A binder for this site on adenosine deaminase from Enterobacterales must satisfy two kinds of chemistry at once. The target's strands and loops present nonpolar side chains, which favor burial, close beside charged groups, which need polar partners or access to water. The binder is a minibinder of 63 residues. All structures here are computational predictions, and each outcome comes from scoring the modelled interface, with nothing measured.

The target sequence is: MSFNPDLLKKVELHTHLDSGLSYHFIKKLVPDITPWAFCKKYIAPEKCRDLGDFLGKISPSLDLLQKKDVIADAVEDLFIQLKKDNVVYVEIRFAPLFHLRLGLSDRDIVETVIEAMRNTSVKYGIEASLILCTLRHFSEDQSLRTAYLVNEYCNYGVVALDLAADEAKYPLNAHLNAFRIVLENGGNVIAHAGEAKGAESVSETIPYGFQDASRRPGSESPGA

The starting binder, the first parent sequence, is: MEFKIIPIYIDGRRRIFFAFPLSPSSLDEFKSRSEEQRERILRVARKYAIPVTEEELEEYLRR

The first variant, Tyr60Pro, ranks about level with the parent sequence. Tyr60, in the binder's third helix, lies against target Phe3 and Pro5, whereas proline makes no lasting contact. The binder also shifts, and its Arg33 leaves target Ile190. These losses cost little, suggesting that the contacts are dispensable in this design. Tyr60 stays.

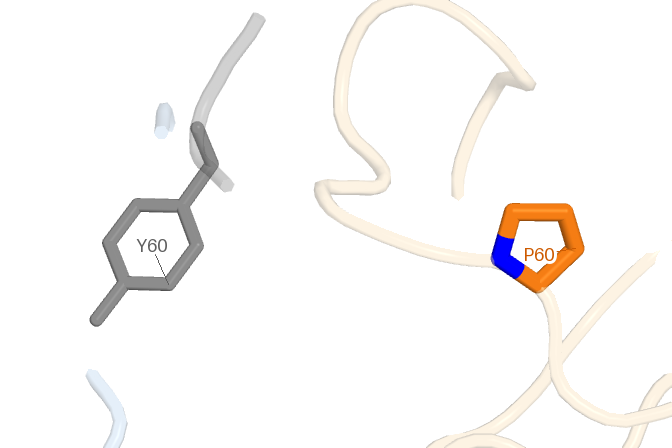
Tyr60Pro with the old binder overlaid on the new pose, the old side chain gray and the new orange; target residues, blue in these close-ups, are too distant to appear. Throughout, dashed lines are the polar contacts of just the one model drawn; the text follows the consensus of the predictions, so the two can differ.

Pro21Ala is predicted to bind better. In the binder's second strand, proline merely rests against target Lys10. Alanine keeps that contact, adds Leu8, and forms backbone hydrogen bonds with target Lys9 and Val11. Proline lacks an amide hydrogen and restricts the backbone, so replacing it probably lets the binder's strand pair with the target's. This variant becomes the parent sequence.

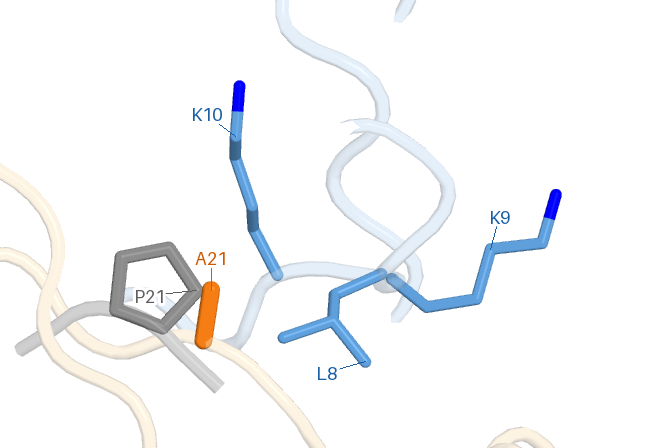
Pro21Ala beside target Leu8, Lys9 and Lys10.

The combination Ile5Trp/Leu22Met/Ser25Glu/Asp28Glu is superior by the score. At binder loop position 5, isoleucine touches target Phe3 and Leu8, while tryptophan lies against Lys10 and Asp85. In the second strand, Met22 keeps leucine's contact with target Val11 but loses Leu13. In the first helix, Glu25 meets target His14 as serine did, and Glu28 grazes Ala199 where aspartate had no regular partner. A broad indole ring suits the hydrocarbon stem of a lysine, but no single substitution can be credited. All four are carried forward.

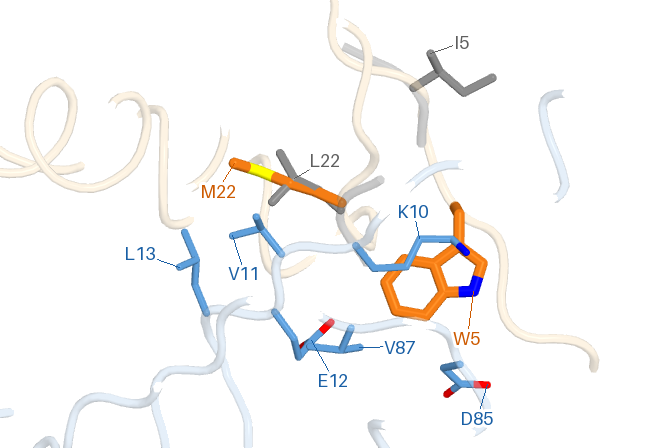
Ile5Trp and Leu22Met, overlaid on the new pose, with target Lys10, Val11, Glu12, Leu13, Asp85 and Val87.

With Ile41Val, the design ranks lower. Both side chains reach from the binder's second helix to target Leu13, and binder Arg33 gains a contact there as the pose adjusts. Valine is one carbon smaller and may fill this nonpolar space less completely. Ile41 is retained.

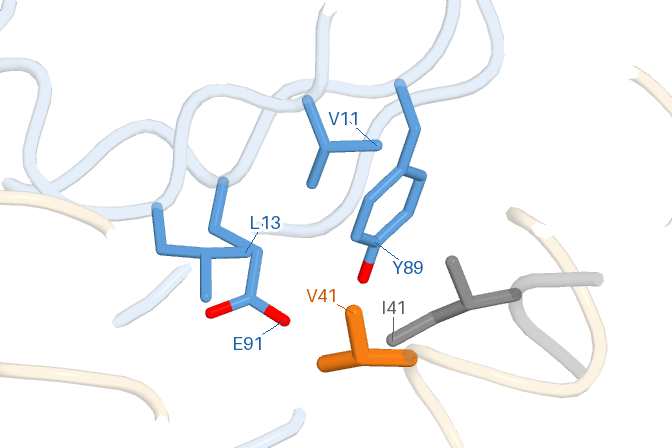
Ile41Val near target Val11, Leu13, Tyr89 and Glu91.

Phe20Val/Glu25Tyr/Ile41Val/Val44Ala is a much poorer predicted binder. Each position keeps its target partners: Val11 for position 20, His14 for 25, Leu13 for 41, and Tyr89 and Glu127 for 44. Val41 also reaches Tyr89, and binder Arg40 gains target Ser129 and Val159. However, binder Ala19 leaves target Phe3, and binder Tyr48 loses its hydrogen bond to Glu127. Shrinking three nonpolar side chains plausibly loosens the interface, although their effects cannot be separated here. The parent sequence stands.

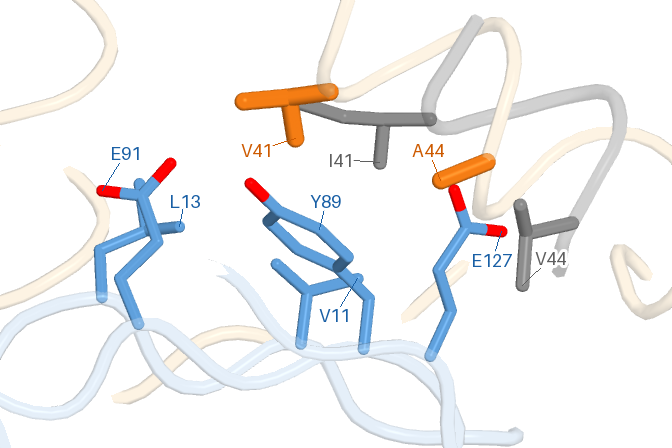
Ile41Val and Val44Ala with target Val11, Leu13, Tyr89, Glu91 and Glu127.

Phe3Leu, in the binder's amino-terminal loop, ranks higher. The phenylalanine only brushes target Glu12 and Asp85, and leucine has no persistent contact at all. The benefit may be indirect, since the binder resettles and its Met22 now reaches target Leu13. Leu3 joins the parent sequence.

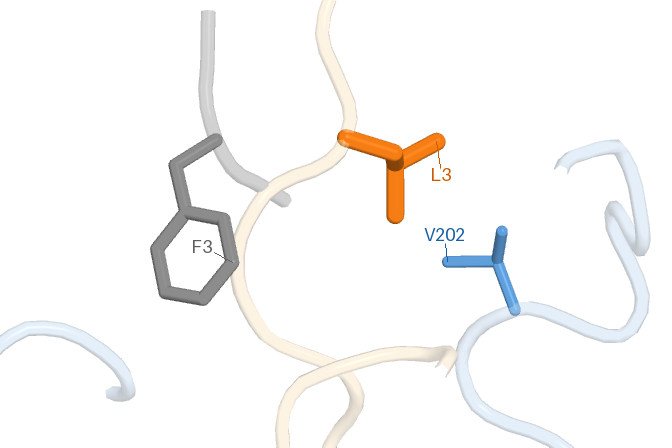
Binder Phe3Leu, overlaid on the new pose, with target Val202.

Ala19Trp is predicted to bind far worse. Alanine in the binder's second strand touches target Phe3, and tryptophan touches both Phe3 and Leu8. Yet binder Ala21 loses its contact with target Lys10. The large ring probably displaces the paired strand, showing how an added contact can disturb a neighboring one. Ala19 is kept.

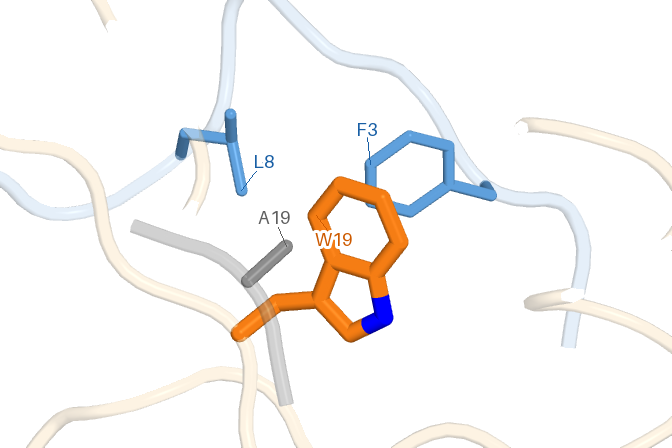
Ala19Trp with target Phe3 and Leu8.

Phe20Val on its own is inferior by the score. Either residue meets target Val11, but valine offers much less nonpolar surface. In the shifted pose, target Phe3 loses binder Ala19 and gains Glu56. The likely cost is thinner packing along the strand, which may also have contributed to the earlier combination's decline. Phe20 remains.

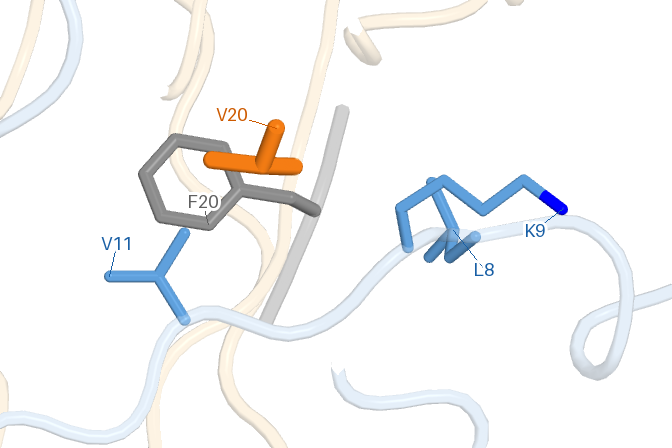
Phe20Val alongside target Leu8, Lys9 and Val11.

Val52Ile leaves the ranking essentially unchanged. Both branched side chains, in the binder's third strand, rest on target Phe3. The extra carbon finds no new partner, and the parent sequence keeps valine.

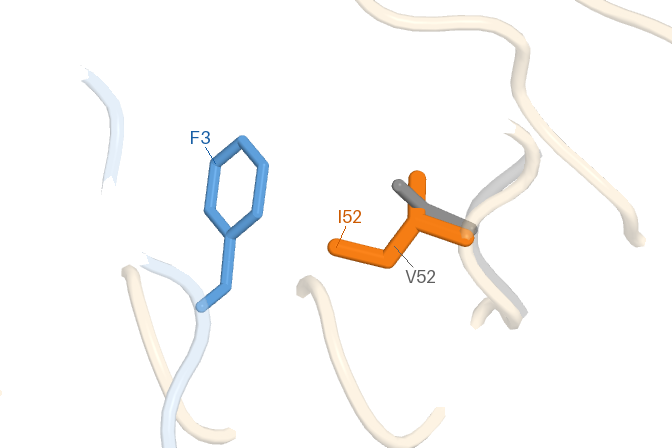
Val52Ile, overlaid on the new pose, with target Phe3.

Arg33Phe ranks far lower. From a binder loop, arginine forms a salt bridge with target Glu91 and lies against Ile190, although it also approaches the like charge of Arg93. Phenylalanine preserves only the Ile190 contact. Elsewhere, binder Val44 replaces Tyr48 in packing against target Glu127. The salt bridge appears to be worth more than any relief from repulsion, and Arg33 is retained.

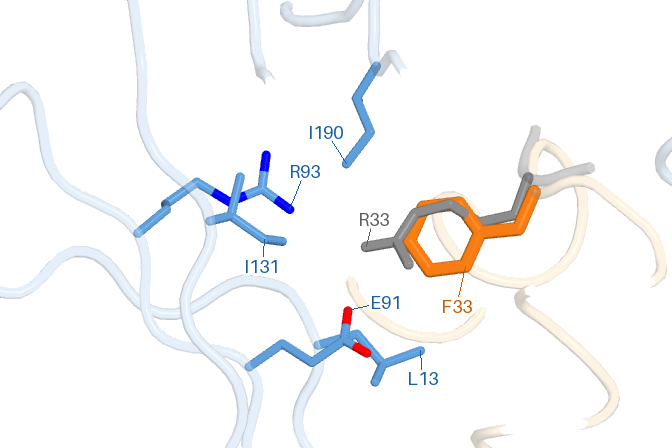
Arg33Phe among target Leu13, Glu91, Arg93, Ile131 and Ile190.

For Leu61Arg, predicted binding is about the same. Neither side chain at this position in the binder's third helix engages the target consistently, which may explain why a new charge is tolerated. Leu61 stays.

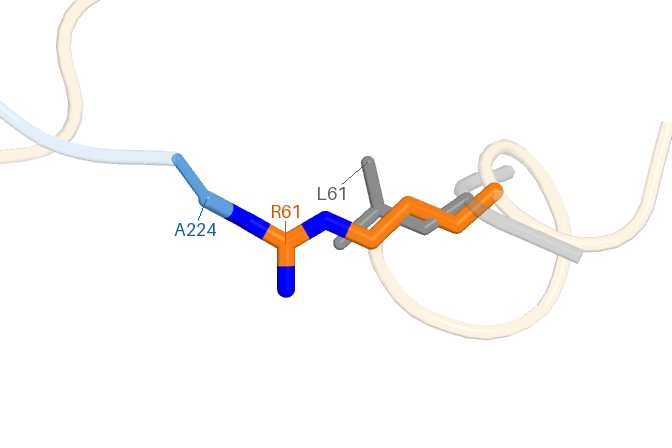
Leu61Arg, overlaid on the new pose, with target Ala224.

Ser23Arg/Glu28Arg/Phe30Asn/Tyr60Phe is markedly inferior by the score. In a binder loop, Arg23 replaces serine's hydrogen bond to target Glu12 with salt bridges to Glu12 and Asp85. Position 28 has no stable partner before or after. Asn30 puts a polar amide against target Leu13 in place of an aromatic ring, and Phe60 keeps target Pro5 but loses Phe3. Binder Ile41 gains target Tyr89, but the Arg40 salt bridge to target Glu91, the Tyr48 hydrogen bond to Glu127 and the Ala19 contact with Phe3 all disappear. Poorer burial of Leu13 is one possible cause, though no substitution is isolated. None is adopted.

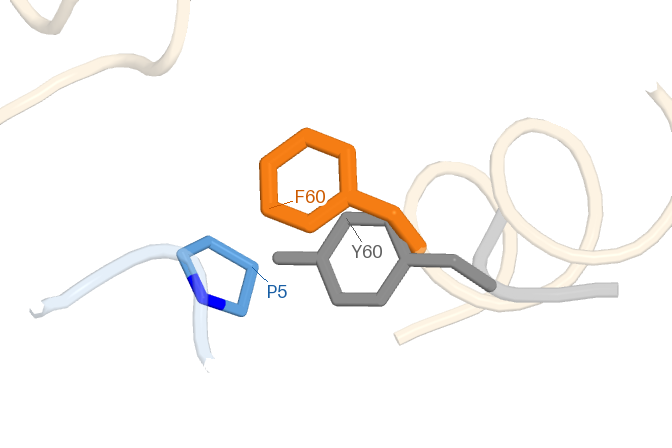
Tyr60Phe, overlaid on the new pose, with target Pro5.

Leu42Arg makes a much poorer predicted binder. Leucine in the binder's second helix only skims target Tyr208, and arginine makes no regular contact. Binder Val44 again takes over from Tyr48 in packing on target Glu127. These small changes do not explain so large a drop; leucine may support the binder's own fold. It is retained.

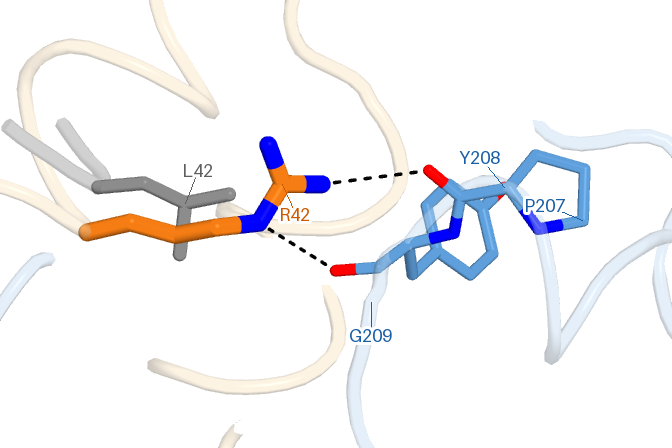
Leu42Arg near target Pro207, Tyr208 and Gly209.

With Ser26Gln, predicted binding is far worse. Serine in the binder's first helix touches target Glu12 and Leu13, hydrogen bonding to Glu12 and to the Leu13 backbone. Glutamine keeps all but the bond to the backbone. Binder Trp5, Pro7 and Ala19 also lose target Asp85, Leu8 and Phe3, respectively, despite new contacts from Val44 and Glu56. A short hydroxyl side chain seems to fit where a longer amide forces the binder to move. Ser26 stays.

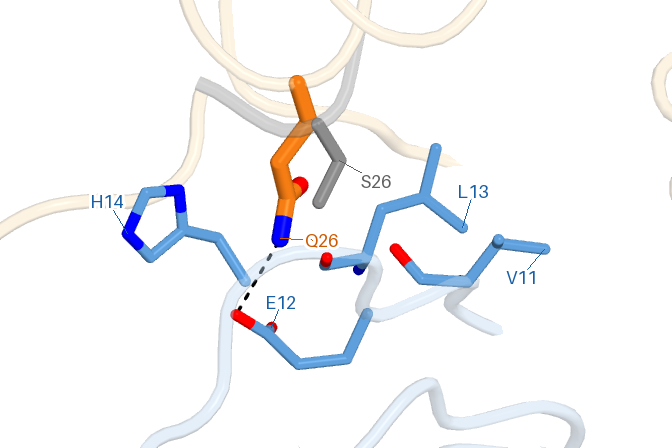
Ser26Gln with target Val11, Glu12, Leu13 and His14.

Pro7His ranks much lower. Proline in the binder's first strand sits against target Leu8, while histidine finds no consistent partner. Binder Ile6 and Val44 gain contacts, but Trp5 leaves target Lys10 and Asp85, and Met22 leaves Leu13. The rigid ring may both cover Leu8 and position the neighboring loop. Pro7 is kept.

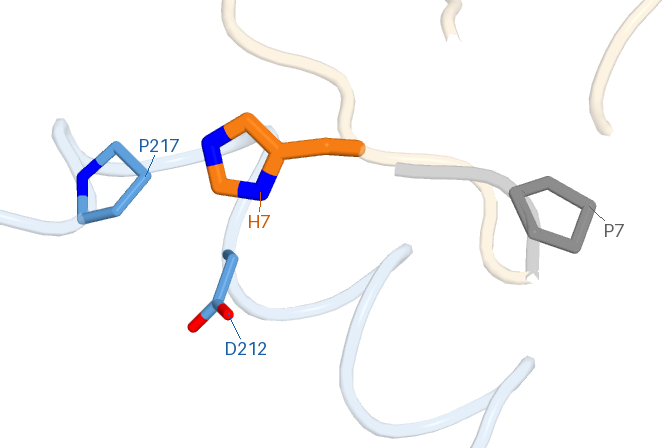
Pro7His, overlaid on the new pose, with target Asp212 and Pro217.

The best design therefore carries Phe3Leu/Ile5Trp/Pro21Ala/Leu22Met/Ser25Glu/Asp28Glu. It ranks far above the starting binder, and its interface is predicted with confidence.

Its sequence is: MELKWIPIYIDGRRRIFFAFAMSPESLEEFKSRSEEQRERILRVARKYAIPVTEEELEEYLRR

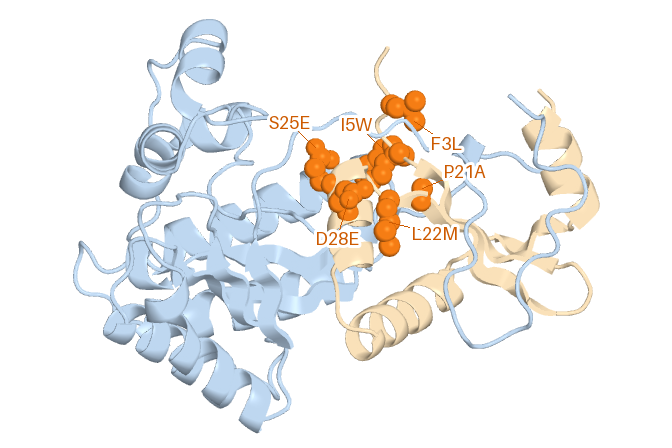
The final complex, with the target pale blue, the binder pale orange and side chains that differ from the start as orange spheres.

For this target, the predictions favor a binder strand that pairs with the backbone at Lys9 and Val11. On the binder, this calls for a residue with a free amide hydrogen at 21, such as alanine, a large nonpolar side chain at 20 and a small one at 19. Binder Pro7 covers target Leu8 and Trp5 rests on Lys10, while Met22, Phe30 and Ile41 surround Leu13; of these, only Pro7 and Ile41 have support from single substitutions. The favored polar anchors are a short hydroxyl at binder position 26, beside target Glu12 and the Leu13 backbone, and a positive charge at 33 facing Glu91.

The predictions disfavor proline at binder position 21, a bulky ring at 19, a longer side chain at 26, shrinking 20 or 41, and arginine in place of Leu42. Leucine is preferred to phenylalanine at 3, apparently indirectly, while 52, 60 and 61 tolerate the single substitutions tried. Added contacts are no assurance of better predicted binding when the strand packing or polar anchors are disturbed.